The target is a copper-binding protein from Pseudomonadota: MTIRNNIILAGLAATCIYFSAATAHHSHGNYEMTEYTHLEGTVMELHWMNPHTWIYLEVQDGNEEAMVWALEGGSPGALLRGGWEPDTIEAGDEITVRCHRLKDDSNGCLLGFIALPGGEEKEFD

The starting design is an 86-residue minibinder: MEIIKEGNKYLLIYKDVPVIVFYFEKHKVLFVMFLFEGDLRLFMADVDDFKESNIEKYVKKLYDKLQEMVKEGDGSFDVFLKGFLN

Predicted complex (target, then binder):
Amino acid sequence: MTIRNNIILAGLAATCIYFSAATAHHSHGNYEMTEYTHLEGTVMELHWMNPHTWIYLEVQDGNEEAMVWALEGGSPGALLRGGWEPDTIEAGDEITVRCHRLKDDSNGCLLGFIALPGGEEKEFD
Amino acid sequence: MEIIKEGNKYLLIYKDVPVIVFYFEKHKVLFVMFLFEGDLRLFMADVDDFKESNIEKYVKKLYDKLQEMVKEGDGSFDVFLKGFLN
């Protein structure tokens, strides 16, 4: 039902607004914060949502099959204050990122910085 | 269970938890995101033969895994479960 879709999306937004500050410190303990991982790839999709924006990046590693990485970014509010808009990064865009990879070496990363082709790095956390 | 499709995403509520499911066919990877206790919990798993009729089964299995993680005090927000759904 269309009404339930709206309720699900509205529920996600409301919950995220409520808890943004207190949960941030605990939510990132599973990332390797002492170093950056560098990725280059094609944006498959961006989810502009609270409490975290997500980018799904197709990364080609030499002659191996391309893999999808899930990149966790900042909240929509923080990103807007930093000059990002929901449509600044779109599916099909090629980007480079510096991020903190999951400690278990799976394809998840906490975004630090994003660069568009020919552009300077910009913070996305 | 009622599942609503919107673009490439499937939206549902499981045990009062909002859930978003999406699948990348080329890469054979399923993403399931729970809005649980004020934050998003993302599960990634390989699924060789994705079928919409199996979404409820996938969500149930991943919800059970989420509850195990909560009971063990594992606060990980993203995890890749290789082979878990195949």
């Amino acid at each position: 039902m269309t009404i339930r879709n709206n309720i699900i999306l509205a529920g996600l937004a409301a919950t995220c607004i409520y808890f943004s500050a207190a949960t941030a410190h605990h939510s990132h303990g599973n990332y390797e914060m002492t170093e950056y991982t560098h990725l280059e790839g094609t944006v498959m999709e961006l989810h502009w949502m609270n409490p975290h924006t997500w980018i799904y990046l197709e990364v080609q590693d030499g002659n191996e099959e391309a893999m999808v990485w899930a990149l966790e970014g900042g909240s929509p509010g923080a990103l807007l204050r930093g000059g990002w808009e929901p449509d600044t990064i779109e599916a099909g865009d090629e980007i480079t990122v510096r991020c903190h990879r999951l400690k278990d070496d799976s394809n998840g990363c906490l975004l630090g910085f994003i660069a568009l082709p020919g552009g300077e790095e910009k913070e996305f956390d | 269970m009622e599942i609503i499709k919107e673009g490439n995403k499937y939206l549902l509520i499981y045990k009062d938890v909002p859930v978003i499911v999406f699948y990348f066919e080329k890469h054979k990877v399923l993403f399931v995101m729970f809005l649980f206790e004020g934050d998003l919990r993302l599960f990634m798993a390989d699924v060789d033969d994705f079928k919409e009729s199996n979404i409820e089964k996938y969500v149930k299995k991943l919800y059970d895994k989420l509850q195990e993680m909560v009971k063990e005090g594992d606060g990980s927000f993203d995890v890749f479960l290789k082979g878990f759904l195949n």

The site spans target strands bearing M44, Y56, V68, W54 and A70, with acidic E45, E58 and E72 among them. Target loops add H26, S27, Y31, M49, P51, H52 and L102. All structures and binding outcomes here are computed predictions, not experimental measurements.

## Variant 1

Is H27->Y predicted to bind more strongly or more weakly than the starting design? Far more weakly. Binder H27, in a loop, hydrogen-bonds to target E58 and rests against M44, M67 and V68. Tyrosine may be too large for this niche, though the variant yields no reliable pose. The start remains the current lead.

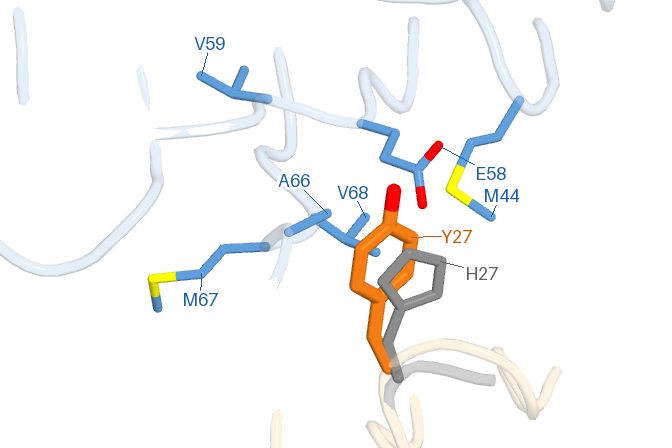
H27->Y is overlaid on the earlier pose, with the old side chain gray, the new one orange and target residues, including M44, E58 and V68, blue. Dashes in these pictures mark polar contacts in a single prediction; the text follows the consensus of the predictions, so the two can differ.

## Variant 2

Would F22->R be expected to bind less well than the current lead? Yes, less well. On binder strand 3, F22 lies against target H47 and Y56. Losing that aromatic packing may be the cost, but the arginine variant cannot be placed with confidence.

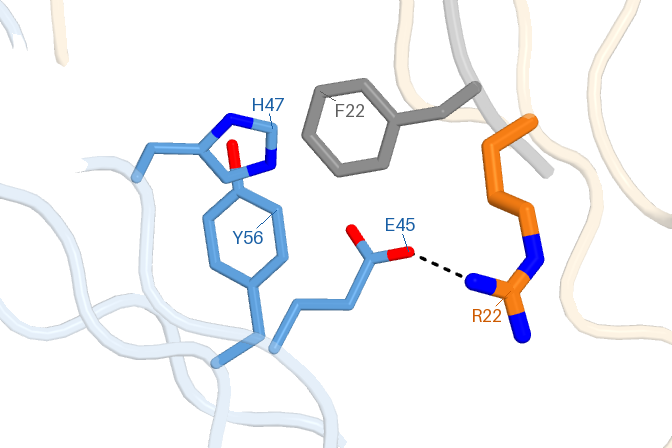
F22->R is shown near target E45, H47 and Y56.

## Variant 3

Where does F31->A/L40->I land in the predictions, relative to the current lead? On par, so neither edit is kept. Alanine on binder strand 4 gives up target Y56 and V68, while isoleucine on strand 5 retains target M49 and P51. New contacts, including a hydrogen bond from binder D39 to target H26, may offset the loss.

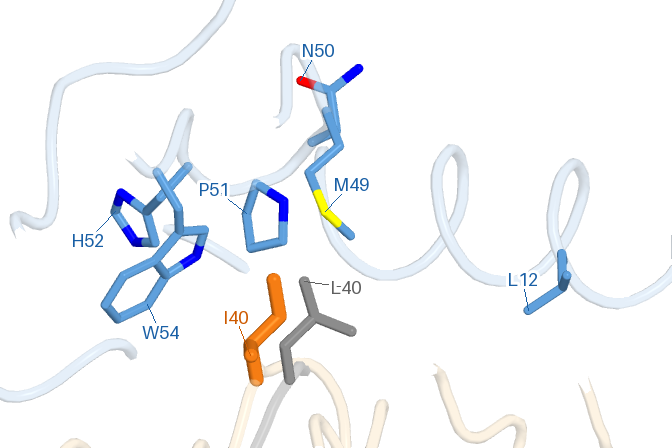
L40->I is shown near target M49, P51 and W54.

## Variant 4

Is F77->H a stronger or weaker predicted binder? Stronger, and it becomes the current lead. In this binder loop, phenylalanine touches target H26 and S27. Histidine keeps S27, reaches target H52 and hydrogen-bonds to E72, suggesting that a polar ring suits this polar patch.

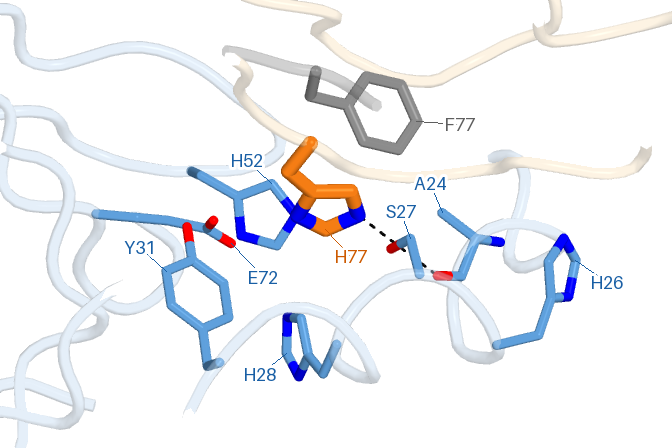
F77->H is shown among target H26, S27, H52 and E72.

## Variant 5

Would K9->A/F24->M weaken predicted binding? Yes, greatly. Binder K9 forms a salt bridge with target E45, and binder F24 covers target M44, Y56 and V68. The edits remove a charge and an aromatic ring together, and no dependable pose emerges, so neither can be blamed alone.

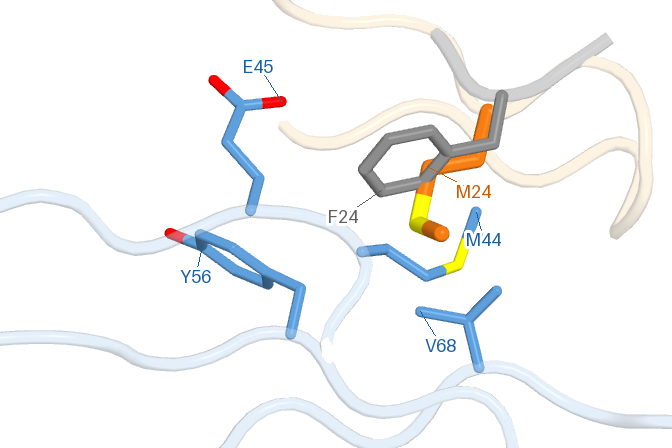
F24->M is overlaid on the earlier pose beside target M44, Y56 and V68.

## Variant 6

Where is E2->K/L40->P predicted to land? Below the current lead. Binder E2 only grazes target N5, and lysine finds no lasting partner. Proline at binder position 40 keeps target P51 but loses M49. Lacking a backbone NH, it may also disturb its strand, although its effect is not isolated.

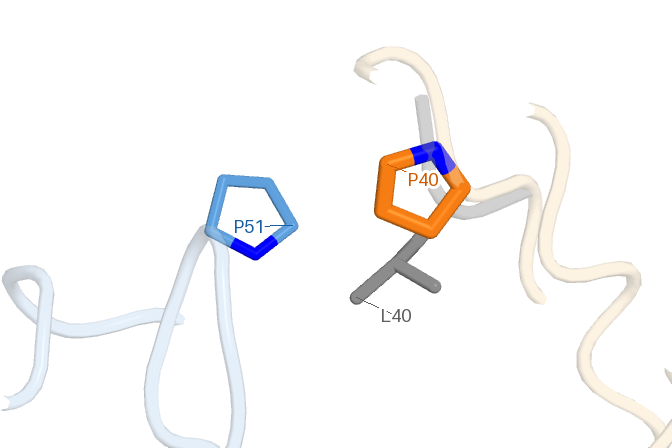
L40->P is shown by target P51, with the old binder overlaid on the new pose.

## Variant 7

Is modelled binding stronger or weaker with G75->D? Stronger, and the edit is carried forward. Glycine in this binder loop merely brushes target H26 and S27, whereas aspartate settles against H26. Binder H77 also gains target W54, so the added side chain may help seat the loop.

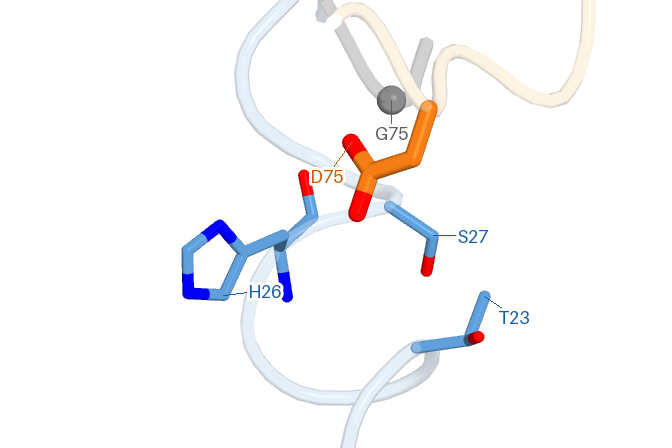
G75->D is shown near target T23, H26 and S27.

## Variant 8

Would N8->K be expected to bind less well than the current lead? Yes. Binder N8 hydrogen-bonds from a loop to target E45. Lysine makes no stable contact despite its complementary charge, and neighbouring binder K9 loses its salt bridge to E45. Those losses plausibly explain the drop.

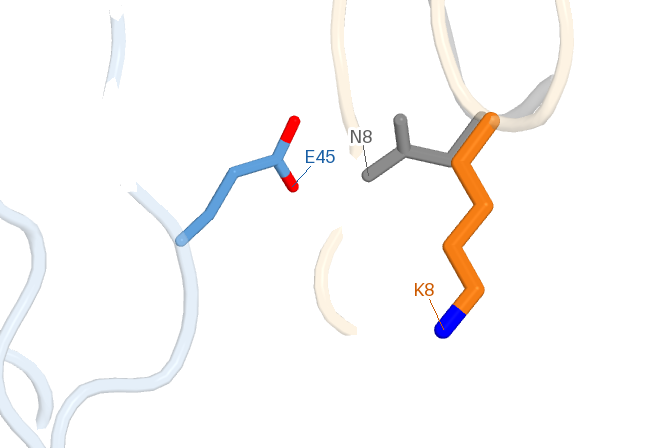
N8->K is shown beside target E45.

## Variant 9

Where does F22->R/D78->L land in the predictions? Far above the current lead, which it replaces. Binder R22 trades target H47 and Y56 for a salt bridge with E45. On binder strand 6, L78 keeps the backbone hydrogen bond to target N30 and the contacts with W54 and L102, while adding Y31, A70 and G108.

Replacing a charge with a hydrocarbon in this largely nonpolar pocket is a plausible benefit. F22->R alone fared worse, but in an earlier design, so the gain belongs to the pair.

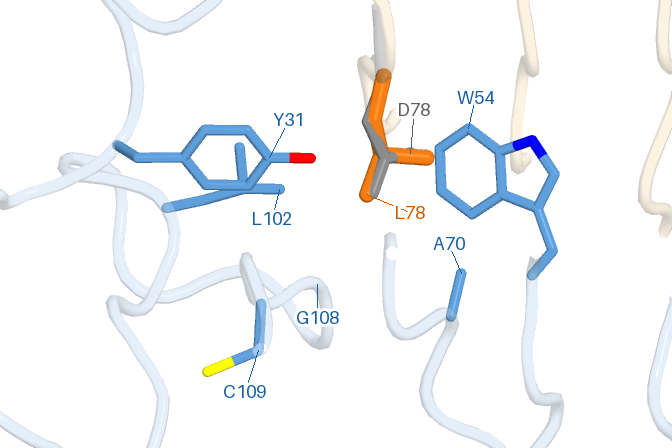
D78->L is shown among target Y31, W54, A70 and L102.

## Variant 10

Is L40->I a stronger or weaker predicted binder than the current lead? Neither, and leucine stays. Isoleucine retains target M49 and P51 and exchanges H52 for W54. Either branched hydrophobic side chain seems to serve here.

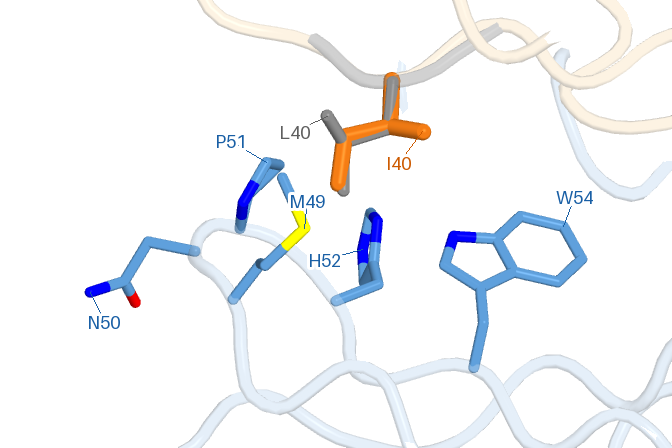
L40->I is shown against target M49, P51, H52 and W54.

## Variant 11

Would L78->R reduce computed binding? Yes, sharply. Binder L78 nestles among target Y31, W54, A70 and L102, while the arginine variant has no trustworthy pose. As with aspartate, a charged group probably suits this pocket less well than leucine does.

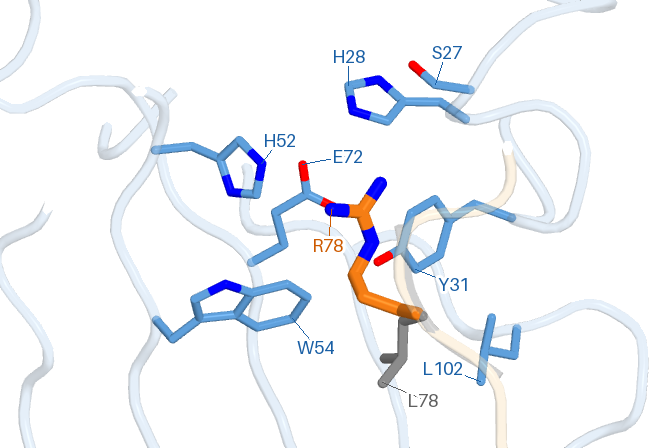
L78->R is overlaid on the earlier pose near target Y31, W54, E72 and L102.

## Variant 12

Where is F31->L predicted to land? Below the current lead. Binder F31 spans target Y56, V68 and A70, but leucine reaches only Y56. Reduced coverage may matter in this design, though alanine was tolerated alongside L40->I in an earlier one, so size alone is not the explanation.

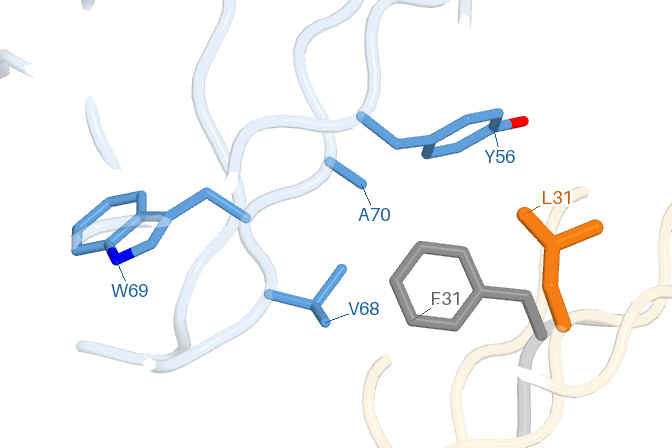
F31->L is shown over target Y56, V68 and A70.

## Variant 13

Is M33->R expected to bind more strongly or more weakly? More weakly. On binder strand 4, methionine lies against target W54. Arginine instead hydrogen-bonds to target H47, which binder K9 no longer touches. The new bond apparently does not repay the lost nonpolar packing.

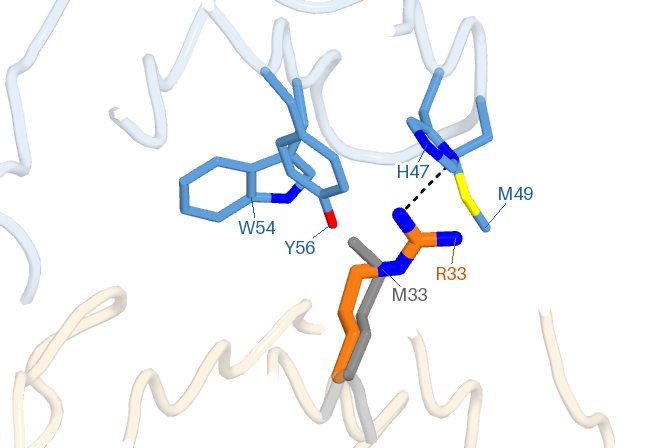
M33->R is shown near target H47, M49 and W54.

## Variant 14

Would F24->W/D75->N bind less well in the predictions? Yes, far less well. Tryptophan meets the same target residues as phenylalanine: M44, Y56 and V68. Binder D75 presses against target H26 and S27 and hydrogen-bonds to the S27 backbone, whereas asparagine only skims them. The loosened loop, the bulkier ring or both could be responsible.

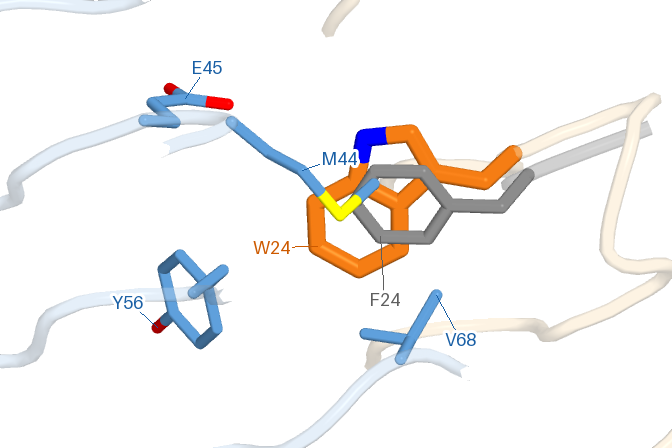
F24->W is shown beside target M44, Y56 and V68.

## Variant 15

Where does F31->R/G38->W land in computed binding? Below the current lead. Binder R31 keeps target Y56 and forms a salt bridge with E45, but loses V68 and A70. Binder G38, in a loop, lightly touches target P51, while tryptophan there holds no consistent contact. The pose also shifts, making the cause hard to assign.

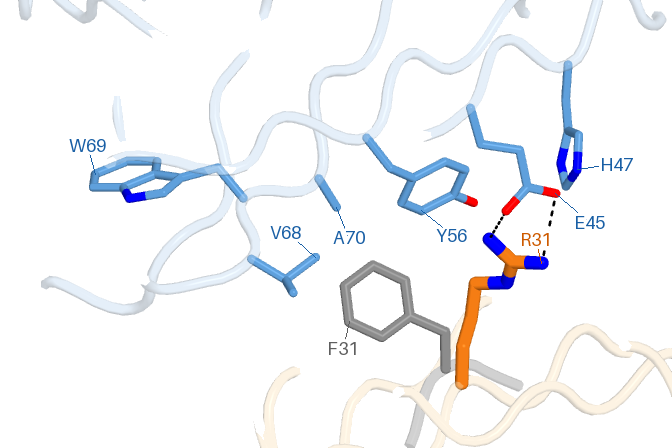
F31->R is shown near target E45, Y56, V68 and A70.

## Variant 16

Is L78->F a stronger or weaker predicted binder? Weaker. Phenylalanine keeps most of the pocket contacts and adds target N107, but loses Y31 and the backbone hydrogen bond to N30. Binder F24 and H27 also shed contacts, suggesting that the larger ring nudges the interface out of alignment.

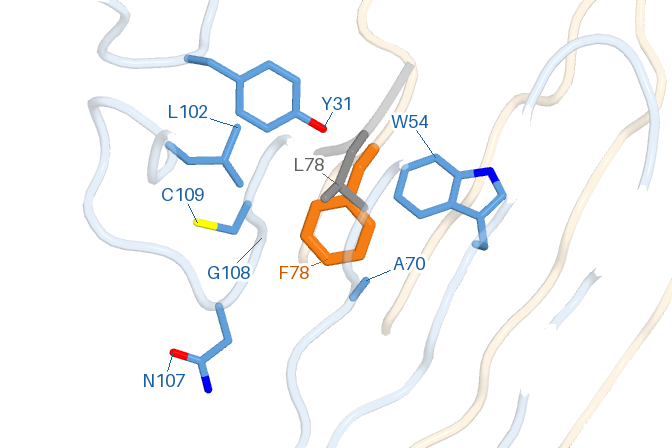
L78->F is shown among target Y31, W54, L102 and N107.

## Variant 17

Would R22->H be expected to bind less well than the current lead? No, about as well, and arginine stays. Histidine gives up the salt bridge but still touches target E45 and adds Y56. The salt bridge therefore appears replaceable.

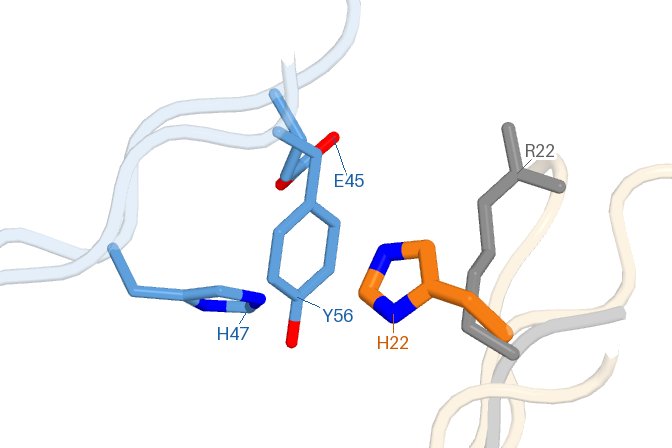
R22->H is shown beside target E45, H47 and Y56.

## What the predictions favor

The best design carries F22->R/G75->D/F77->H/D78->L and is predicted to bind far better than the start, with a confidently modelled interface: MEIIKEGNKYLLIYKDVPVIVRYFEKHKVLFVMFLFEGDLRLFMADVDDFKESNIEKYVKKLYDKLQEMVKEGDDSHLVFLKGFLN

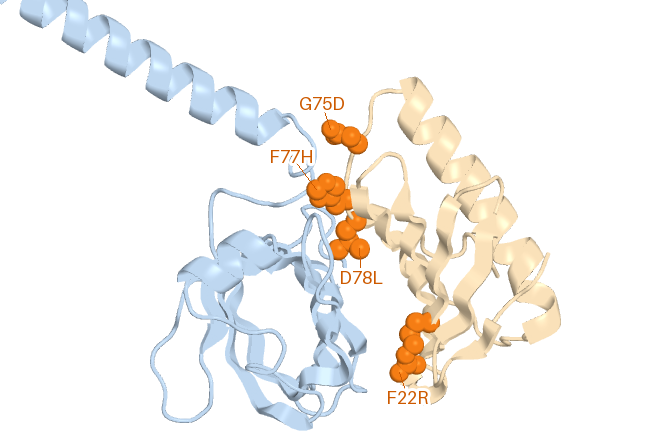
The final complex shows the target in pale blue and the binder in pale orange, with side chains that differ from the start as orange spheres.

The predictions favor a well-fitted nonpolar centre. Binder position 78 does best with leucine against target Y31, W54, A70 and L102, rather than a charged residue or a larger ring. Binder F24 and F31 cover target Y56 and V68, and binder M33 meets target W54. Position 40 accepts leucine or isoleucine against target M49 and P51.

Around that centre, they favor specific polar partners: binder H27 with target E58, binder H77 with target H52 and E72, and binder D75 with target H26 and S27. Near target E45, binder position 22 takes arginine or histidine in the final setting, while position 8 prefers asparagine to lysine.

The single edits to avoid, by these predictions, include tyrosine at binder position 27, leucine at 31 and arginine at 33 or 78. Proline at 40, arginine at 31 and replacements for F24 are also suspect, though each appears only alongside another edit.